# Side-chain substitutions in a nanobody against a MarR family regulator

The target is a DNA-binding transcriptional regulator of the MarR family, and the binder is a nanobody (VHH) of 116 residues.

Target sequence: MNTRRETSTNSDRLQALAEFRYVLRRFLHFSEKAAARVGVAPQQHQLLLQVAGRPAGEPATVGYLAERLSLRHHSVVELSDRCVEAGLLVREPDPRDRRAVLLRLTPEGLRMLEELSDDHTRELHELGPQMIEALGRLVR

Starting nanobody sequence: QVQLVESGGGLVQPRGSLRLSCAASGFTFSDYRMSWYRQAPGKEREMVSTIFISGSGTNYSDSVKGRFTISRDNAKNTVYLHMNSLKPEDTAVYYCNAARGSDSPWGQGTQVTVSS

Predicted structure:
Amino acid sequence: MNTRRETSTNSDRLQALAEFRYVLRRFLHFSEKAAARVGVAPQQHQLLLQVAGRPAGEPATVGYLAERLSLRHHSVVELSDRCVEAGLLVREPDPRDRRAVLLRLTPEGLRMLEELSDDHTRELHELGPQMIEALGRLVR
Amino acid sequence: QVQLVESGGGLVQPRGSLRLSCAASGFTFSDYRMSWYRQAPGKEREMVSTIFISGSGTNYSDSVKGRFTISRDNAKNTVYLHMNSLKPEDTAVYYCNAARGSDSPWGQGTQVTVSS
Repeated sequence: MNTRRETSTNSDRLQALAEFRYVLRRFLHFSEKAAARVGVAPQQHQLLLQVAGRPAGEPATVGYLAERLSLRHHSVVELSDRCVEAGLLVREPDPRDRRAVLLRLTPEGLRMLEELSDDHTRELHELGPQMIEALGRLVR
Repeated sequence: QVQLVESGGGLVQPRGSLRLSCAASGFTFSDYRMSWYRQAPGKEREMVSTIFISGSGTNYSDSVKGRFTISRDNAKNTVYLHMNSLKPEDTAVYYCNAARGSDSPWGQGTQVTVSS
């Protein structure tokens, strides 16, 4: 029989990993349903969020967004096409690189993202403490 | 007071066409995003298409893009879904939804059946 301390330590780690995966799955499921309620795909929501939430001074290029979303360049172009067709994004030429474009949220895109962000923040008030606790046990 | 009434569903052969309509009343139609959703037996309700407030901005699920067209007529308080190249997989109850902030009324739905 394993020692009580050793068994408890392994059980605590497995419990923390299980809890983290459970809360993450619930949050992602919530997020997908929230995006659907406002008429966008989950990846469209994520694109808008990365454009709006980029660090100050960081241009919203296709290359930047491809890295943030872990997508190929052409996939970001296709995704942004859908957001432009929905009236949620616009494209602007990059004055410093004529072959590049910059993405910007429209007023409707920003308003919709704010609605989604309110919903997500509300959900995280319920799920976040469990996730923080599990992560605290794992990354100490 | 708030009503969304869908019509135009029915039985259609594969590769056929249908036009759904959703008549709205009891709210300021032009302030709302209008969407079509569908629910097949045993499946969750899924978004099909949305038409947004600003301009004629539209969004489609991957499964219907290129085959379905959403439009709205603010003068008639009506949203439409023109469905072309219908497949048996499109068989579902189609629901109209209007949304502004937390206000999100639904219609009762109209059945679309595409024969196999």

The site combines helical residues of the target, including A36 to V38, Q44, R82, E85, A86, E108 and E115, with loop residues such as G39 and L88. None of these binders has been made or assayed, so all structures and binding effects are computed predictions.

In the starting model, the nanobody relies heavily on CDR2, its second binding loop. Its F52 rests against target A86, L88 and E108, while its T50 lies on target G39. Binder I53, S54, T58 and N59 supply hydrogen bonds. Around them, salt bridges join binder R33 to target E115, binder D62 to target R82, and binder K65 to target E85.

Each variant is compared with the parent sequence, meaning the best design so far. Numbering is sequential along each chain and follows no antibody scheme. Residues belong to the binder unless marked as the target's.

## N59K and G101A

Together, N59K in CDR2 and G101A in CDR3 sharply decrease the binder's predicted affinity. In the parent sequence, N59 hydrogen-bonds to target Q44 and the backbone of target G39, while G101 only grazes target E115. The variant has no reliable modelled pose. Lysine cannot both donate and accept hydrogen bonds as an amide does, which may matter here, but the effects of the two substitutions cannot be separated.

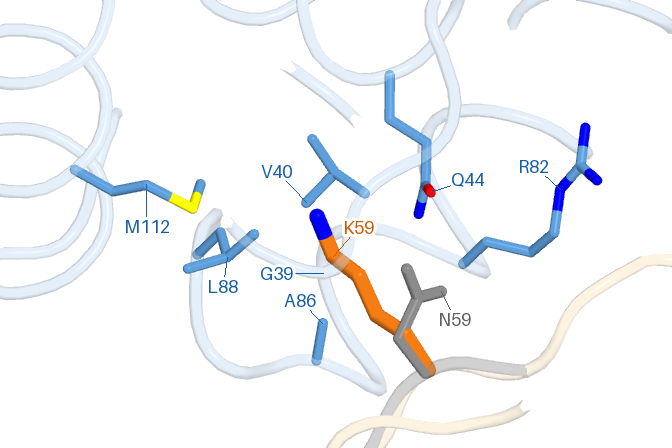
N59K is laid onto the parent's pose, with the old side chain gray, the new one orange, and target residues including G39, Q44 and R82 blue. Only one of the repeated predictions is pictured each time, with dashes for its possible hydrogen bonds; the text follows the consensus of the predictions, so the two can differ.

## T50Y

With T50Y in CDR2, the nanobody is predicted to bind far worse. T50 sits against target G39, where the lack of a side chain allows a close approach to the backbone. A tyrosine ring probably needs more room than this spot offers, and the variant finds no convincing placement.

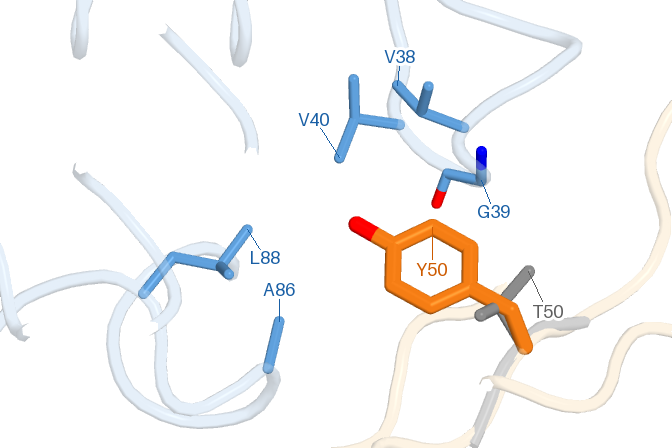
T50Y is overlaid on the parent's pose beside target V38, G39 and V40.

## S56N and G101H

Under S56N in CDR2 and G101H in CDR3, predicted binding is better. S56 has no stable contact, whereas N56 brushes target E85. H101, like the glycine before it, only skims target E115. Such faint contacts do not explain the gain or show which substitution supplies it. Both are carried into the new parent sequence.

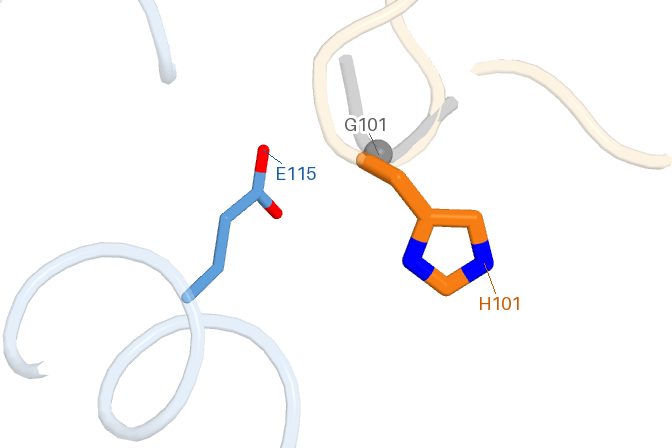
G101H is shown with target E115.

## R33K and I53N

The modelled interaction of the variant with R33K in CDR1 and I53N in CDR2 loses much of the parent's strength. R33 lies against target V38 and pairs with target E115, while the I53 backbone hydrogen-bonds to target E108. No dependable pose emerges for the variant. Lysine keeps the charge but lacks arginine's flat guanidinium group, and asparagine makes a hydrophobic position polar. Either could be responsible.

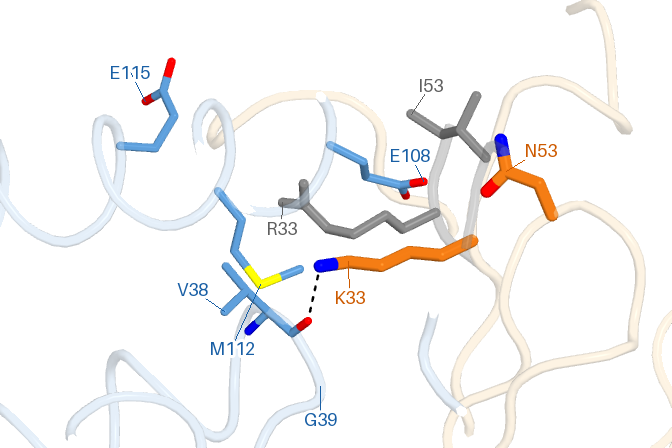
R33K and I53N appear with target V38, E108 and E115.

## G57F

The binder carrying G57F in CDR2 is predicted to underperform the parent sequence by a wide margin. G57 lightly touches target E85, A86 and G87, and with phenylalanine the binding geometry becomes uncertain. The ring may crowd this stretch of the target, or CDR2 may need a backbone shape that glycine adopts more easily.

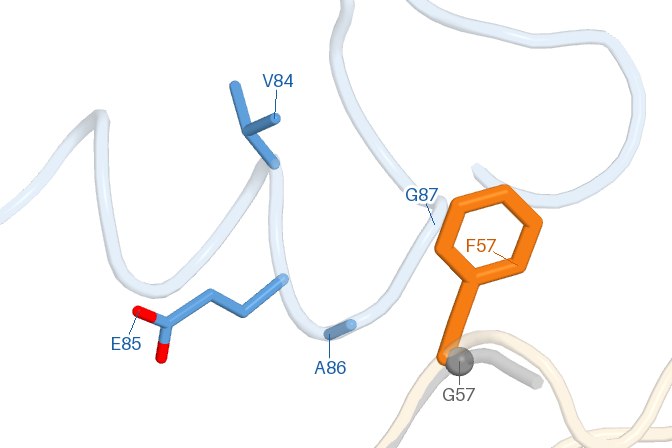
G57F is placed on the parent's pose near target E85, A86 and G87.

## N59Q and A99W

Combining N59Q in CDR2 with A99W in CDR3 greatly decreases computed affinity. N59 bonds to target G39 and Q44, and A99 just reaches target R37. The variant cannot be positioned with confidence. Glutamine holds the same amide farther out and may overshoot its partners, while tryptophan adds considerable bulk. Neither substitution is tested alone.

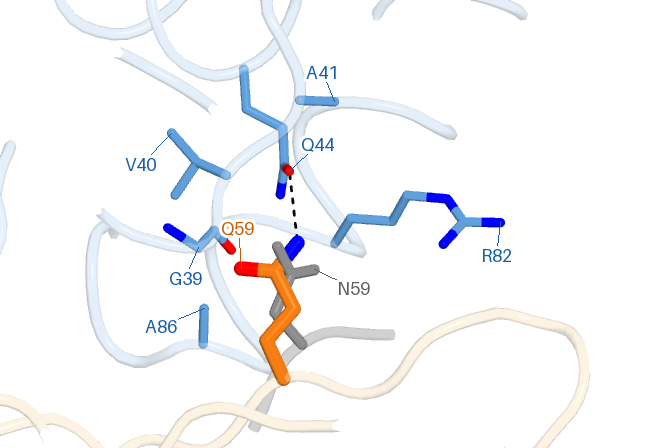
N59Q is shown among target G39, Q44 and A86.

## T50I and S54G

As for T50I and S54G, both in CDR2, the nanobody ends up with far worse predicted binding. In the parent sequence, T50 meets target G39, and S54 hydrogen-bonds to target E108 through both backbone and side chain. The variant lacks a trustworthy pose. Both positions lose a hydroxyl, and added bulk at 50 or added flexibility at 54 could also contribute.

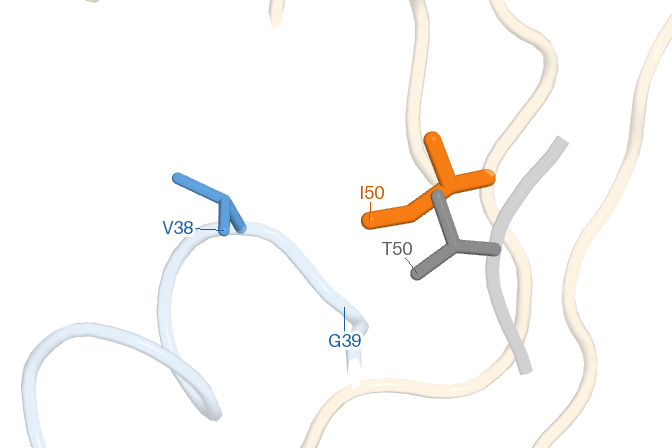
T50I is shown next to target V38 and G39.

## R33Y

Under R33Y in CDR1, binding is expected to be far worse. Tyrosine has no positive charge to replace arginine's salt bridge with target E115, and its ring may fit differently against target V38. The complex is no longer well defined. Because this substitution comes alone, it points to arginine itself as important.

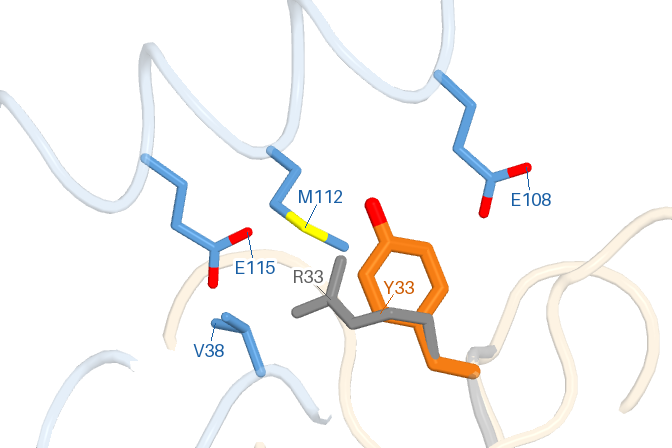
R33Y is superimposed on the parent's pose with target V38, M112 and E115.

## F52Y and H101R

The interaction made by the variant with F52Y in CDR2 and H101R in CDR3 loses predicted strength against the parent sequence. Y52 keeps the ring's contacts with target A86, L88 and E108 and adds hydrogen bonds to the backbone of target V38 and G39. Position 101 trades a marginal contact with target E115 for one with target R37.

Burying a hydroxyl may cost more than its new bonds repay, or R101 may be repelled by target R37. Whichever applies, extra hydrogen bonds do not guarantee a better design.

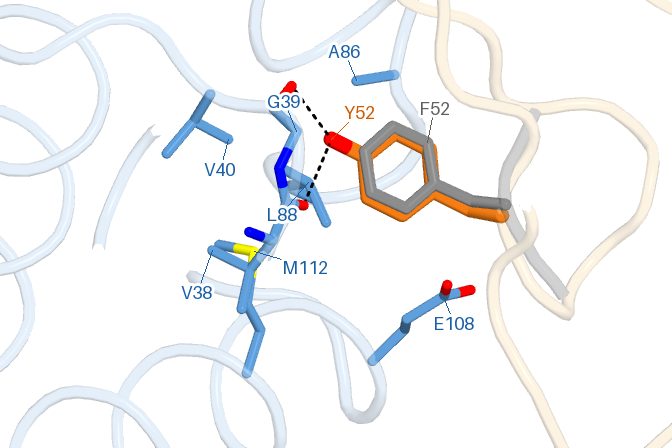
F52Y is shown among target V38, G39, A86, L88 and E108.

## F52N and I53N

Carrying F52N and I53N in CDR2, the binder falls far short of the parent sequence in predicted binding. F52 normally covers target A86, L88 and E108, and the I53 backbone bonds to that same glutamate. With small polar side chains at both positions, no clear binding mode remains. Lost hydrophobic packing is a plausible cause, though each position's share is unknown.

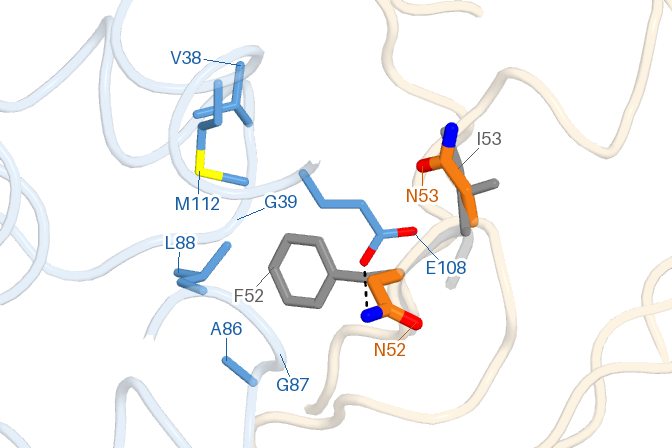
F52N and I53N appear with target A86, L88 and E108.

## A99G

Within CDR3, the A99G change increases the binder's predicted affinity. Alanine and glycine both make only glancing contact with target R37, but elsewhere R33 gains a hydrogen bond to the backbone of target V38. The benefit thus seems indirect: removing a methyl group may let neighbouring residues settle more favorably. A99G joins the parent sequence.

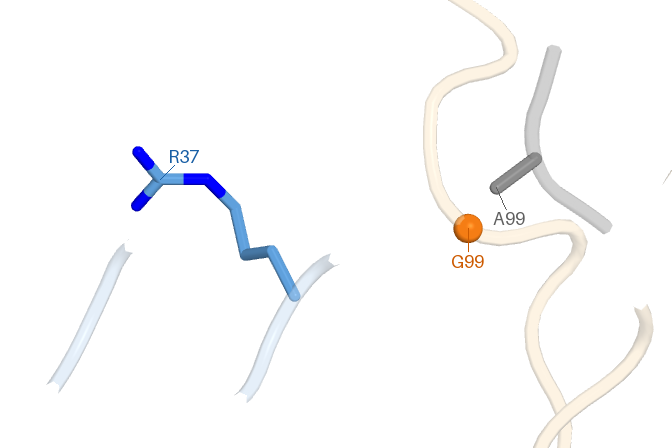
A99G is shown beside target R37.

## I53K

With I53K in CDR2, the nanobody ends up binding far worse in the prediction. I53 offers a backbone hydrogen bond to target E108, whereas K53 brings a positive charge close to target R111. S54 also loses its bonds to target E108, F52 loses contact with target M112, and R33 now lies near target R111 too.

A new contact between N59 and target A86 evidently does not compensate. Although an acidic target residue is nearby, charge repulsion may be unsettling the loop.

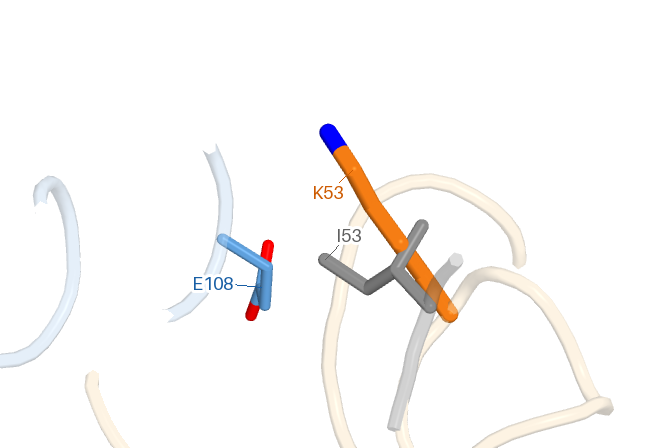
I53K is shown with target E108.

## T50R

Under T50R in CDR2, computed binding is much worse. A long, charged side chain replaces the compact threonine against target G39, and the model yields no credible arrangement. Tyrosine, isoleucine (in a paired variant) and arginine all accompany large losses here, which suggests that space is tight.

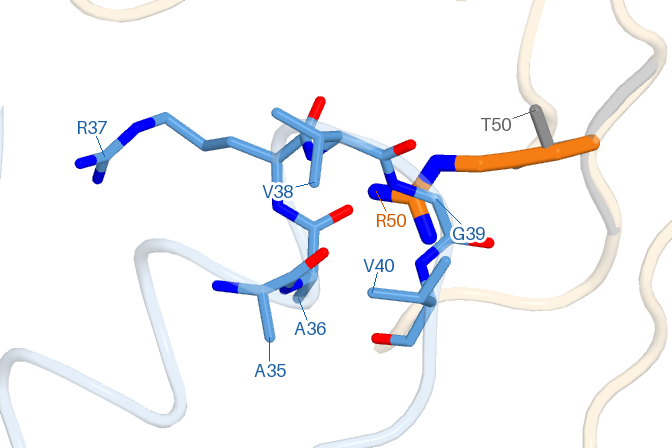
T50R is laid onto the parent's pose along target A35 to V40.

## I53A

The interaction made by the I53A variant, altered in CDR2, is predicted to be far weaker than the parent's. I53 bonds to target E108 through its backbone, which alanine retains, yet the variant's placement is unreliable. That contact alone does not explain the loss. Since asparagine and lysine variants also fare badly, the branched hydrophobic side chain may help hold CDR2 in shape.

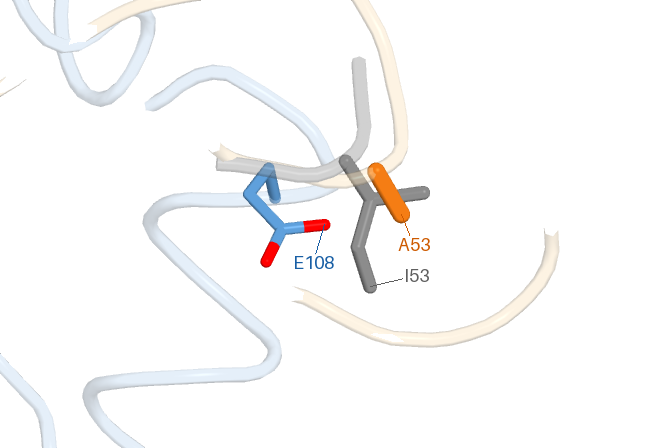
I53A is shown next to target E108.

## G55N and H101V

The binder carrying G55N in CDR2 and H101V in CDR3 outperforms the parent sequence in predicted binding. Position 55 has no lasting contact before or after, and H101 has none in the current parent. V101, however, nestles against target V38, E115, L116 and D119, and its backbone hydrogen-bonds to target E115. Elsewhere, Y37 gains packing against target A36 and I53 against target E108, while the R100 backbone bonds to target R37.

Compact, nonpolar valine appears to suit this partly hydrophobic patch, although a contribution from N55 cannot be excluded. Both substitutions are carried forward.

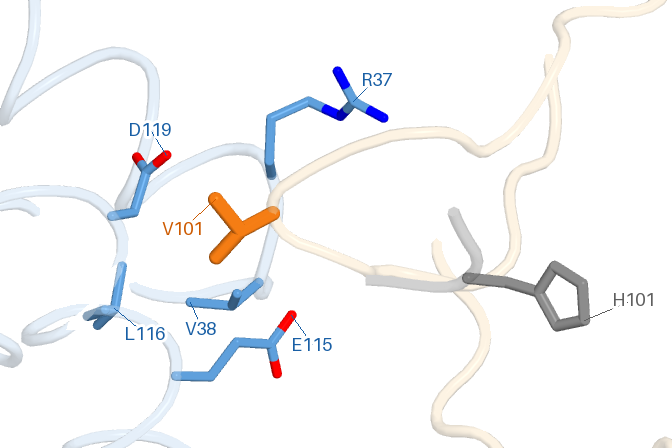
H101V is shown with the old binder laid onto the new pose, near target V38, E115, L116 and D119.

## R33F

Within CDR1, the R33F change steeply decreases predicted affinity. R33 now combines its salt bridge to target E115 with packing against target V38 and a hydrogen bond to that residue's backbone. Phenylalanine could supply only the packing, and the variant has no settled pose. As with tyrosine, an aromatic ring seems a poor replacement for the guanidinium group.

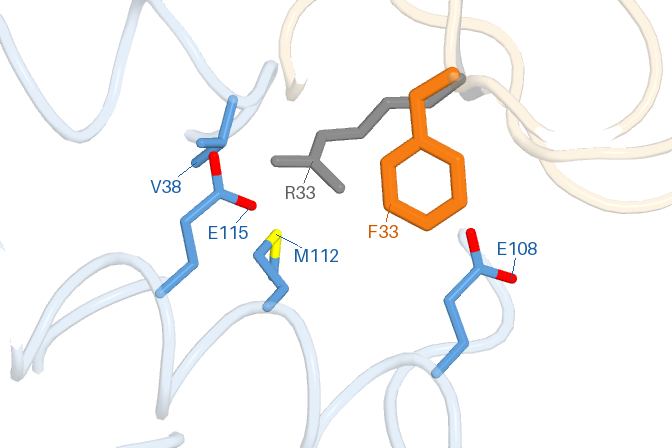
R33F is overlaid on the parent's pose with target V38, M112 and E115.

## S54F and R100V

As for S54F in CDR2 with R100V in CDR3, the nanobody is expected to bind far worse. S54 hydrogen-bonds to target E108, and the R100 backbone to target R37. The variant's pose is too uncertain to assign new contacts. Phenylalanine, like glycine earlier, removes the serine hydroxyl, while valine might reshape CDR3. The pairing leaves the cause open.

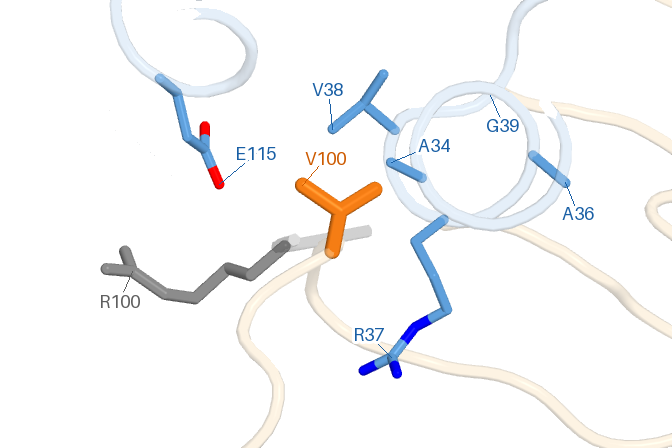
R100V is placed on the parent's pose near target R37, V38 and E115.

## G99I

Under G99I in CDR3, modelled binding is worse. G99 scarcely meets target R37 and V38, whereas I99 presses against target V38. T50 gains a hydrogen bond to the backbone of target G39, and R100 gains packing and a salt bridge with target E115.

In exchange, R33 loses its packing and hydrogen bond with target V38, and R100 loses its backbone bond to target R37. Isoleucine seems to displace contacts worth more than those it brings, consistent with the earlier preference for glycine over alanine. The parent sequence keeps G99.

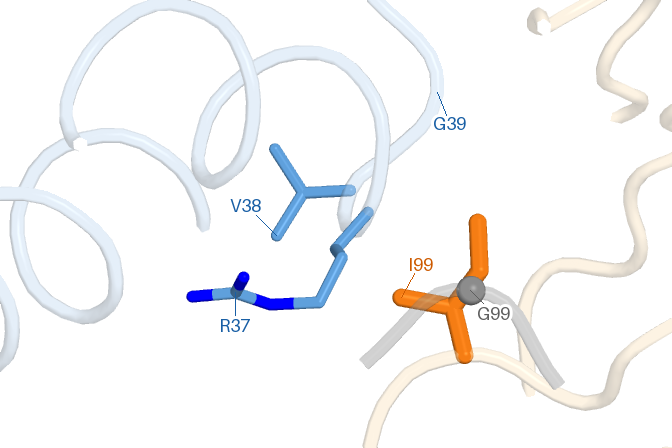
G99I is shown beside target R37, V38 and G39.

## The resulting design

The best design carries G55N, S56N, A99G and G101V, the last reached by way of histidine. It is predicted to bind far better than the starting nanobody, and its interface is modelled with confidence.

Final sequence: QVQLVESGGGLVQPRGSLRLSCAASGFTFSDYRMSWYRQAPGKEREMVSTIFISNNGTNYSDSVKGRFTISRDNAKNTVYLHMNSLKPEDTAVYYCNAGRVSDSPWGQGTQVTVSS

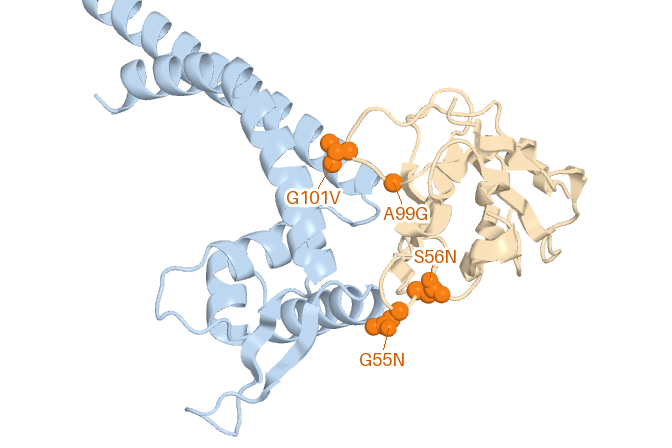
The final complex has the target in pale blue and the binder in pale orange, with side chains that differ from the start as orange spheres.

## What this target wants from a binder

The predictions favor preserving the core in CDR1 and CDR2. That means arginine at 33 for target V38 and E115, compact threonine at 50 against target G39, isoleucine at 53 and glycine at 57. Paired variants suggest, less directly, keeping phenylalanine at 52 against target A86 and L88, serine at 54 for target E108, and asparagine at 59 for target G39 and Q44. Framework residues Y37, M47, D62, K65 and W106 also contact the target, but their preferences are untested.

In CDR3, the predictions favor glycine at 99 and a small hydrophobic side chain, valine, at 101 against target V38 and L116. The asparagines at 55 and 56 in CDR2 accompany improvements, but their own value is unresolved.

The predictions disfavor bulk at 50, 57 and 99, aromatic replacements for R33, and either truncation or a positive charge at 53, near target R111. They also caution against gaining new contacts at the expense of those that R33 and CDR2 already make.